The binder covered a surface of a bacterial PqqD family protein formed by several short strands and the helices beside them, where hydrophobic side chains lay next to exposed backbone. The starting design, an 83-residue minibinder, met this surface with its second and third helices and the long loop between them. All structures were computed, as was every gain, loss or preservation of binding; nothing was measured.

Target sequence: MTGTLSLRSTVVAGEGQVSSDIGGEVAILDLKAGTYYGLEGIGARVWELIQQPRRVCEIRDALLEEYEVEPGRCERDLLALFRRMSDEGLVEIRN

Starting binder sequence: SKELEEKLKKIYEKAKKEIKEFAKEEGYDLEEVLEIFEKYFKLFVKNVKKGIKFILLYWSKPEMSSEIIVNVMKKAIEKELNQ

Predicted complex (target, then binder):
Amino acid sequence: MTGTLSLRSTVVAGEGQVSSDIGGEVAILDLKAGTYYGLEGIGARVWELIQQPRRVCEIRDALLEEYEVEPGRCERDLLALFRRMSDEGLVEIRN
Amino acid sequence: SKELEEKLKKIYEKAKKEIKEFAKEEGYDLEEVLEIFEKYFKLFVKNVKKGIKFILLYWSKPEMSSEIIVNVMKKAIEKELNQ
Repeated sequence: MTGTLSLRSTVVAGEGQVSSDIGGEVAILDLKAGTYYGLEGIGARVWELIQQPRRVCEIRDALLEEYEVEPGRCERDLLALFRRMSDEGLVEIRN
Repeated sequence: SKELEEKLKKIYEKAKKEIKEFAKEEGYDLEEVLEIFEKYFKLFVKNVKKGIKFILLYWSKPEMSSEIIVNVMKKAIEKELNQ
């Protein structure tokens, strides 16, 4: 069971998958499970940002600078996105 | 459906051609590259038929092009060959 995910958490893409980014679309292949995932839009940008360890608040700030999104919604959706990625085993969450 | 099977067949033929060119360009053994490609393409077909998992922040109707799938397979091939 992972601990609480928060704005202070650090997130990084996990190992054991390969991915490619073309034109704002991302495909991810989990080499162990043989599972393919698709990302696009802001989610693809988030994937790019977490190829190196980054704090959630830093990612939020980058998205608010780059996109016209409501800050509270951006924060909630970003946390939900990382929870889902963690549940799929695609990311590591460090507190 | 017939439409899905035809689309997958077209993707396969295009991807296989690009993977052969990749093996030649990088100097990889063609038989090894094709064996790995066939494995991951079978997994791709399985995933398409089950519904590829899309992780989206906002509403959209995503699609995966043959180009992005080929690129992911090239990375998978290199990872297996370099283990």

Each round made replacements in the best binder so far, called the parent, and compared the variant with it.

Round 1 introduced Y40D/K75L. Tyr40, on the binder's second helix, had packed against target Leu29 and Leu31 and hydrogen-bonded to Tyr36 through backbone. Lys75, on the third helix, had touched target Val18 and Ser19 and bonded to the Ser19 backbone. The variant was predicted to be a much poorer binder than the parent, and no reliable complex emerged. A charge beside two leucines and the loss of the lysine's hydrogen bond were both plausible causes.

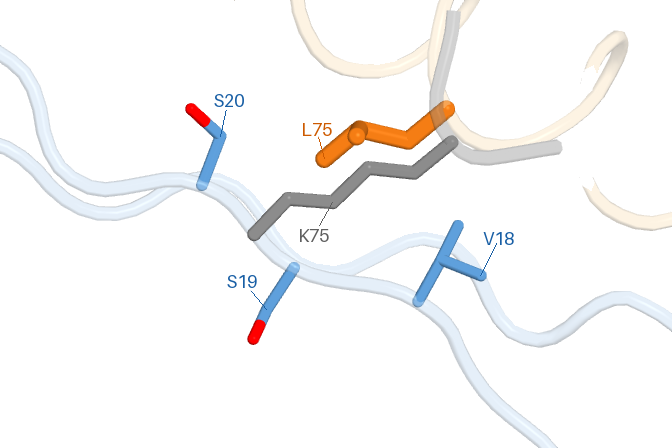
K75L near target Val18, Ser19 and Ser20, with the old side chain gray, the new one orange and target residues blue. Each close-up shows one of several predicted models, with close polar atoms joined by dashes; the text counts only contacts that most of the models share.

Round 2 tested N47Q/I55F. Asn47, on the second helix, had bonded to the backbone of target Gly34 and Tyr36, while Ile55, in the loop, had packed on target Tyr37, Leu39 and Met85. The modelled complex seemed more tightly bound, and the variant became the parent. Gln47 kept the Tyr36 bond. Phe55 rested on target Gly38, and binder Leu56 took over Tyr37 and Met85, although the salt bridge from binder Lys53 to target Glu88 was lost. The repacked loop may have fitted better, but neither replacement was tested alone.

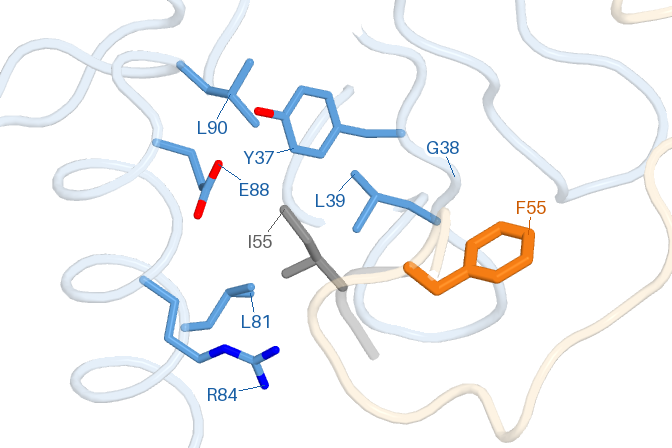
I55F with target Tyr37, Gly38, Leu39, Leu81 and Arg84.

Round 3 made I68V/M73H in the third helix. Ile68 had sat among target Ser20, Ile22, Glu25, Val26 and Ala27, whereas Met73 had only grazed target Tyr36. Of the two designs, the parent was predicted to bind far better. The variant could not be placed with confidence. Valine is a conservative substitute for isoleucine, so the more polar histidine was the likelier suspect.

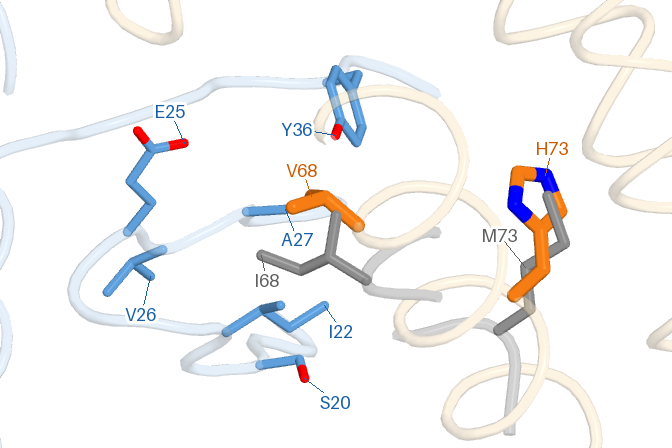
I68V/M73H with target Ser20, Ile22, Glu25, Val26, Ala27 and Tyr36.

Round 4 placed F54H/M64F in the loop. Phe54 had packed on target Tyr36 and paired its backbone with Gly38, and Met64 had touched target Ala27. The variant was predicted to be on par with the parent, which was retained. His54 kept the backbone pairing and lay against target Thr35 and Tyr37, while Phe64 reached Tyr36. One set of ring contacts had apparently been traded for another of similar value.

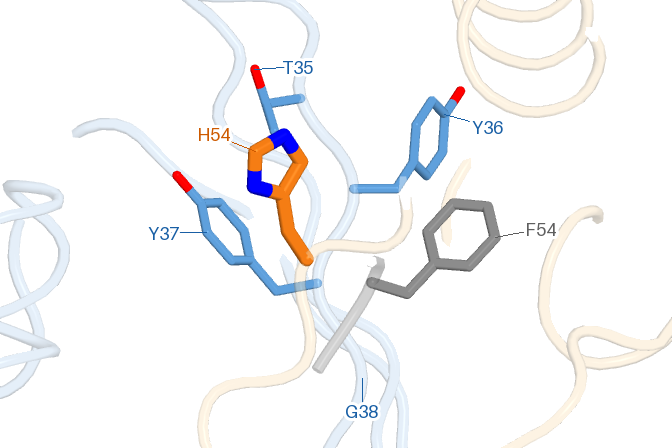
F54H with target Thr35, Tyr36, Tyr37 and Gly38.

Round 5 combined I68V/V72L. Ile68 had occupied the patch around target Ile22 and Ala27, and Val72, one helical turn along, had touched target Val18 and Ser19. The computed complex seemed about as tightly bound, so the parent stayed. Val68 still met Ile22 and Ala27, and Leu72 extended to target Ala27, Ile28, Leu29 and Tyr36. Both sites evidently tolerated these aliphatic side chains, although the wider reach of leucine brought no net gain.

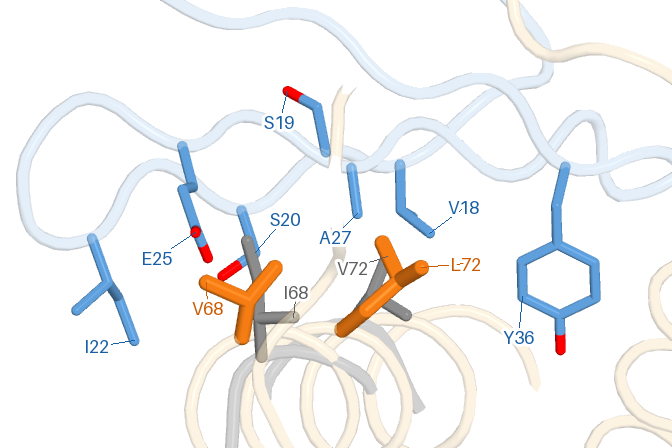
V72L and I68V with target Val18, Ser19, Ser20, Ile22, Ala27 and Tyr36.

Round 6 examined W59F/I68R. Trp59, in the loop, had made only marginal contact with target Glu40, while Ile68 had packed between target Ile22 and Ala27. The parent was by far the stronger predicted binder, and the variant had no dependable pose. A long, charged arginine probably suited that close, largely nonpolar site badly, though the smaller ring at position 59 may also have mattered.

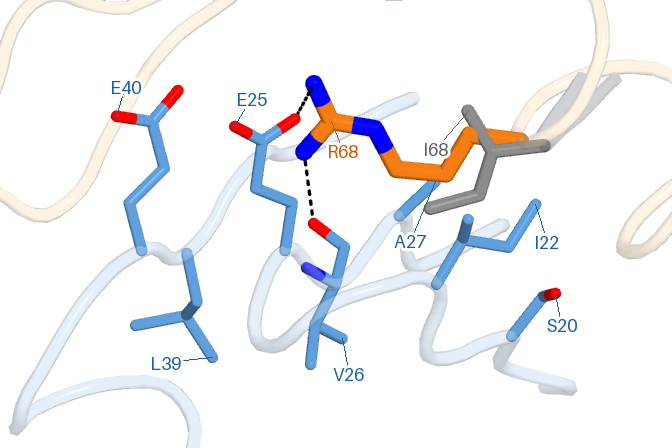
I68R with target Ser20, Ile22, Glu25, Val26, Ala27 and Glu40.

Round 7 introduced F44H/F55V. Phe44, on the second helix, had packed against target Tyr36, and Phe55 against target Gly38. The variant was expected to bind much more weakly than the parent. Its position on the target was uncertain. Two large hydrophobic rings had gone at once, and either loss could have been responsible.

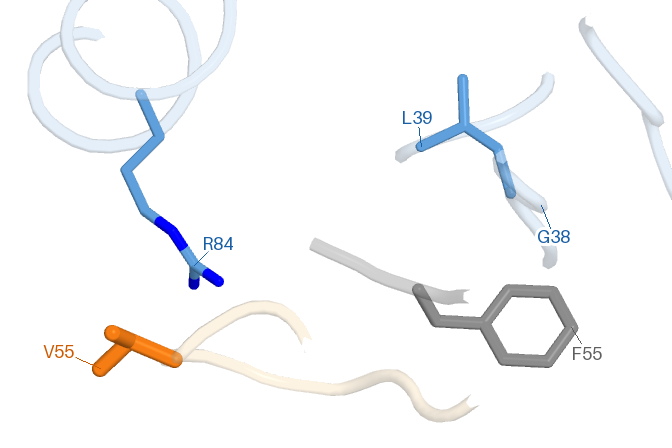
F55V, with the variant laid onto the parent's pose, near target Gly38, Leu39 and Arg84.

Round 8 tested M64Q/V72T. Met64 had touched target Ala27, and Val72 had touched target Val18 and Ser19. The complex was predicted to be far more loosely bound, and no trustworthy arrangement was found. Both replacements roughly preserved size while adding polar groups, which suggested a cost for burying such groups against these strands.

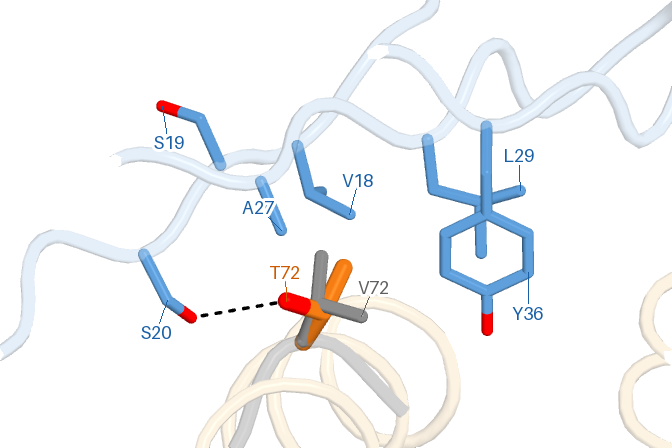
V72T with target Val18, Ser19, Ser20, Ala27, Leu29 and Tyr36.

Round 9 made Y40H/Y58F. Tyr40 had covered target Leu29 and Leu31, and Tyr58, in the loop, had leaned on target Asp77. The prediction favored the parent by a wide margin and gave the variant no settled binding mode. As in round 1, a smaller, more polar residue at position 40 may have covered the leucines poorly, but an effect of the lost Tyr58 hydroxyl could not be excluded.

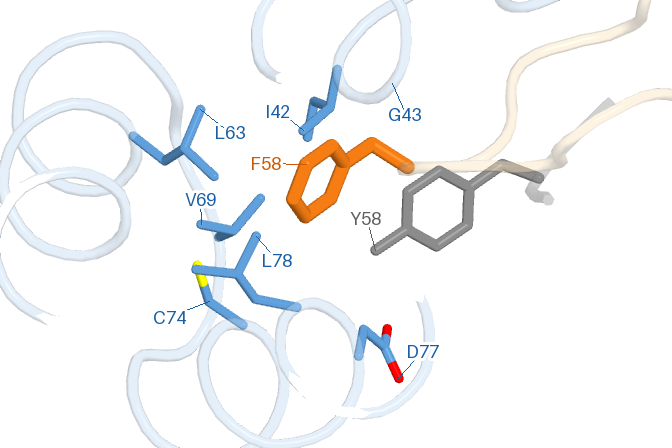
Y58F, with the variant laid onto the parent's pose, near target Ile42, Leu63, Cys74, Asp77 and Leu78.

Round 10 paired Y58E/I68V. Tyr58 had contacted target Asp77, and Ile68 had contacted target Ser20, Ile22 and Glu25 through Ala27. The variant was predicted to be a better binder and became the parent. Glu58 had no persistent partner, whereas Val68 kept the isoleucine's contacts. New hydrogen bonds joined binder Ser65 to target Glu25 and binder Asn71 to target Ser20. The smaller valine may have let the helix settle closer, but its earlier pairings had brought no gain, so it could not take the credit alone.

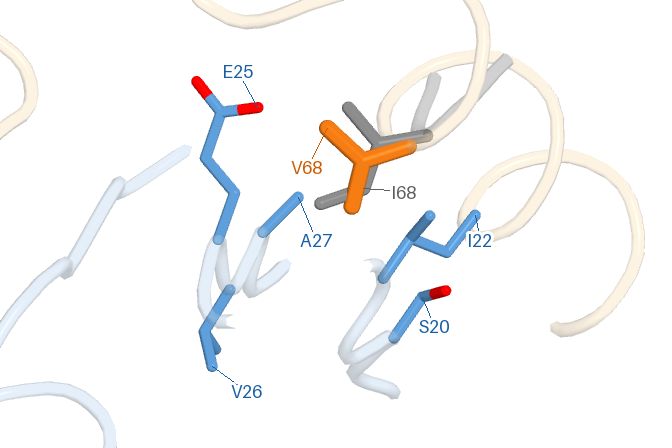
I68V with target Ser20, Ile22, Glu25, Val26 and Ala27.

Round 11 examined Y40Q/F55I. Tyr40 had still covered target Leu29 and Leu31, while Phe55 had only brushed target Gly38, Leu39 and Arg84. The modelled complex seemed much more loosely bound. Ile55 packed on target Tyr37, Leu39, Leu81 and Met85, but Gln40 scarcely reached the target, and binder Gln47 lost its bond to the Tyr36 backbone. Weakened anchoring of the second helix was a plausible cause, consistent with the other replacements of Tyr40.

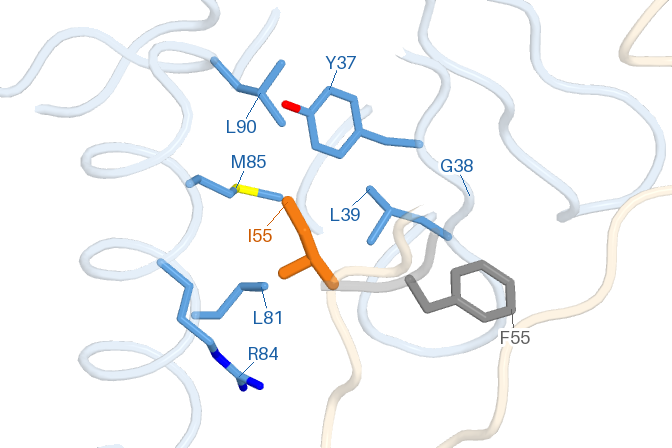
F55I with target Tyr37, Leu39, Leu81, Arg84 and Met85.

Round 12 combined F55I/V72T. Phe55 had made little contact, whereas Val72 in this parent had packed on target Val18, Ser19, Ser20, Ala27, Leu29 and Tyr36. The parent was much the better binder of the two in the prediction. Ile55 touched target Tyr37 and Leu39. Thr72 hydrogen-bonded to Ser20 but kept only Val18 as a packing partner, so polar bonding apparently did not repay the lost hydrophobic contact. F55I, shared with round 11, may also have contributed.

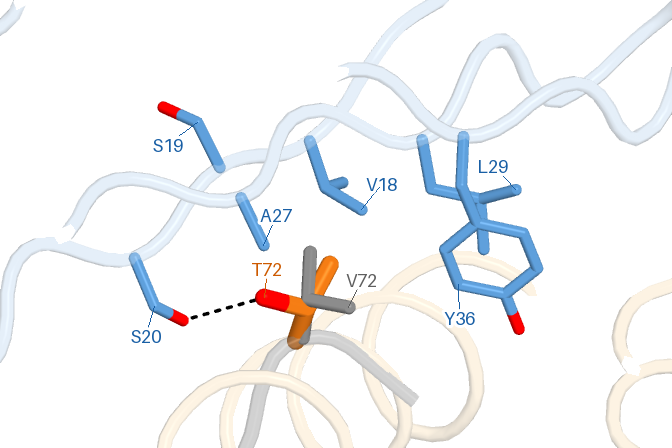
V72T with target Val18, Ser19, Ser20, Ala27, Leu29 and Tyr36.

Round 13 placed F54H/L57G in the loop. Phe54 had packed on target Tyr36 and Tyr37, and Leu57 on target Leu81. The variant was predicted to bind far better and became the parent. His54 lay against target Thr35 and Tyr37, and Gly57 made no lasting contact. Binder Phe55 gained a backbone hydrogen bond with target Arg84, while binder Trp59 paired its backbone with target Glu40 and packed on Gly43. Glycine may have given the loop the room and flexibility to seat the tryptophan. F54H had brought no gain in round 4, though with a different partner and parent.

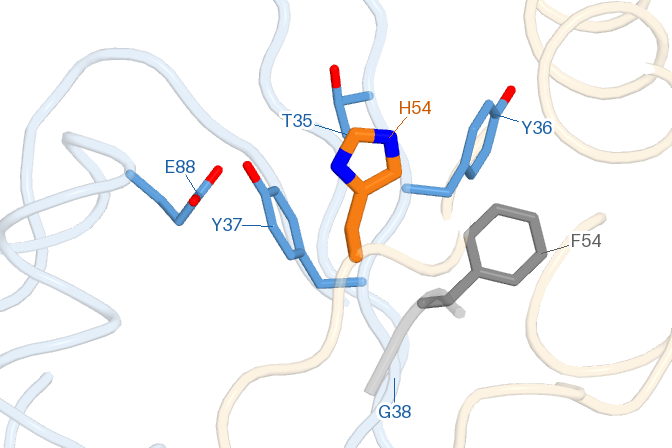
F54H with target Thr35, Tyr36, Tyr37, Gly38 and Glu88.

Round 14 tested S60H/A76S. Ser60, in the loop, had lightly touched target Gly38, Leu39 and Glu40, and Ala76, on the third helix, had just reached target Val18, Leu29 and Leu31. The computed complex seemed far more loosely bound and had no well-defined pose. Such slight contacts did not explain the result, although histidine could have crowded the loop and serine brought a hydroxyl toward a nonpolar patch.

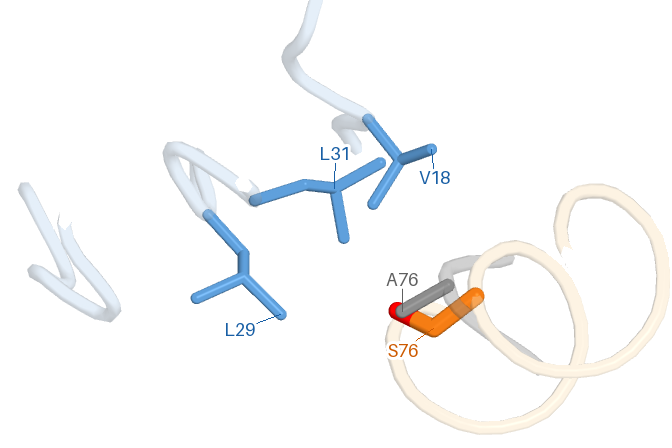
A76S with target Val18, Leu29 and Leu31.

Round 15 introduced L56Y/E63K in the loop. Leu56 had nestled among target Tyr37, Leu39, Met85 and Leu90, and Glu63 had been at the edge of contact with target Glu25. The parent was the stronger predicted binder by a large margin. Lys63 formed a salt bridge with target Glu40. Tyr56 touched Tyr37, Leu81 and Met85 but not Leu39 or Leu90, and binder Trp59 lost its hold on Glu40 and Gly43. The bulkier ring, or the new charge pair, may have displaced the loop.

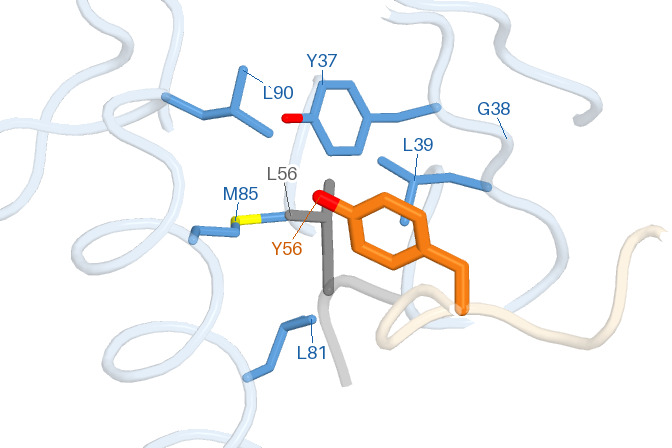
L56Y, with the parent laid onto the variant's pose, near target Tyr37, Leu39, Leu81, Met85 and Leu90.

Round 16 made Q47V/K79Y. Gln47 had packed on target Tyr36 and bonded to its backbone. Lys79, on the third helix, had bonded to the backbone of target Glu15 and lain across Val18 and Leu31. The variant was expected to be a much poorer binder. Val47 touched only target Thr35 and Tyr79 only Leu31. The loss of both hydrogen bonds to the target backbone was a likely reason.

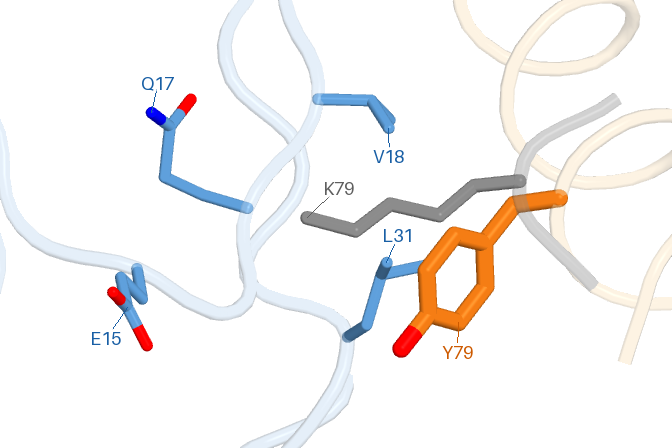
K79Y with target Glu15, Gln17, Val18 and Leu31.

Round 17 examined Q47A/V72I. Gln47 had held the backbone of target Tyr36, and Val72 had packed broadly from target Val18 across to Leu29 and Tyr36. The complex was predicted to be much more loosely bound. Ala47 touched only target Thr35, Ile72 retained only Ala27 and Leu29, and binder Tyr40 lost its contacts with Leu29 and Tyr36. Since the similarly sized leucine had been tolerated at position 72, the missing amide at position 47 or isoleucine's different branching was a likelier cause than bulk.

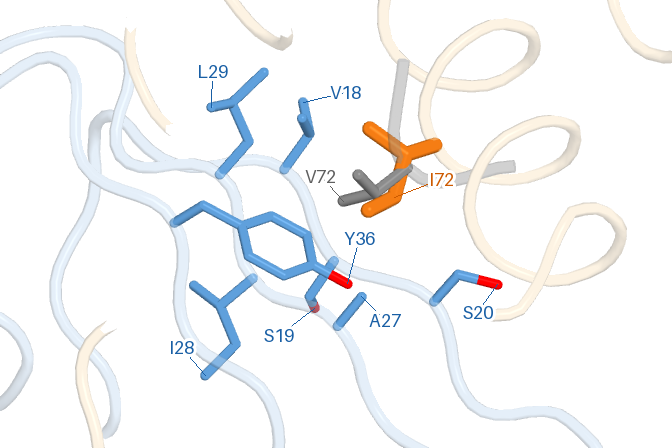
V72I with target Val18, Ser19, Ser20, Ala27, Leu29 and Tyr36.

The best design overall was the round 13 variant, carrying N47Q/F54H/I55F/L57G/Y58E/I68V. It was predicted to bind far better than the starting design, with a confidently modelled interface.

Final binder sequence: SKELEEKLKKIYEKAKKEIKEFAKEEGYDLEEVLEIFEKYFKLFVKQVKKGIKHFLGEWSKPEMSSEVIVNVMKKAIEKELNQ

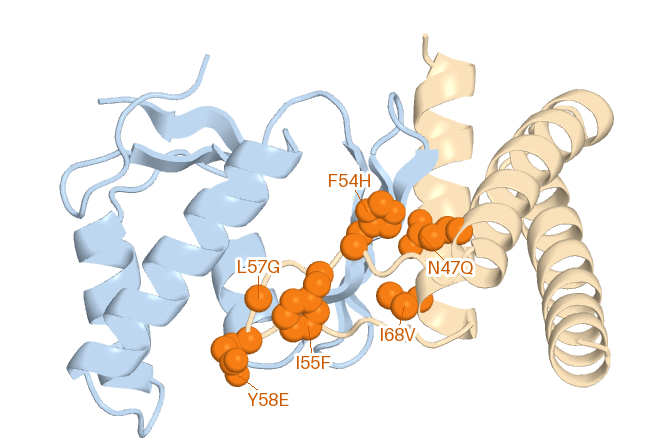
The final complex, with the target pale blue, the binder pale orange and side chains that differ from the start shown as orange spheres.

Because replacements came in pairs, the preferences at single positions remained inferences. On the target's strands, the predictions favored hydrophobic cover: binder Tyr40 over target Leu29 and Leu31, binder Phe44 and Met64 against target Tyr36, and compact aliphatic residues at binder positions 68 and 72, facing target Ile22, Ala27 and Val18. Around this core they favored side chains able to hydrogen-bond to the target backbone, namely Gln47 to Tyr36, Lys75 to Ser19 and Lys79 to Glu15.

In the binder's loop, the predictions favored Leu56 among target Tyr37, Leu39, Met85 and Leu90, with phenylalanine and glycine on either side of it. This arrangement placed binder Trp59 against target Ile42, Gly43, Asp77, Leu78 and Leu81, and paired the backbones of binder Trp59 and Lys61 with target Glu40 and Gly38, respectively.

The predictions argued against smaller polar residues at binder position 40, arginine at 68, threonine at 72, tyrosine at 56 and short nonpolar residues at 47. A new salt bridge or hydrogen bond was not enough when the surrounding packing was lost.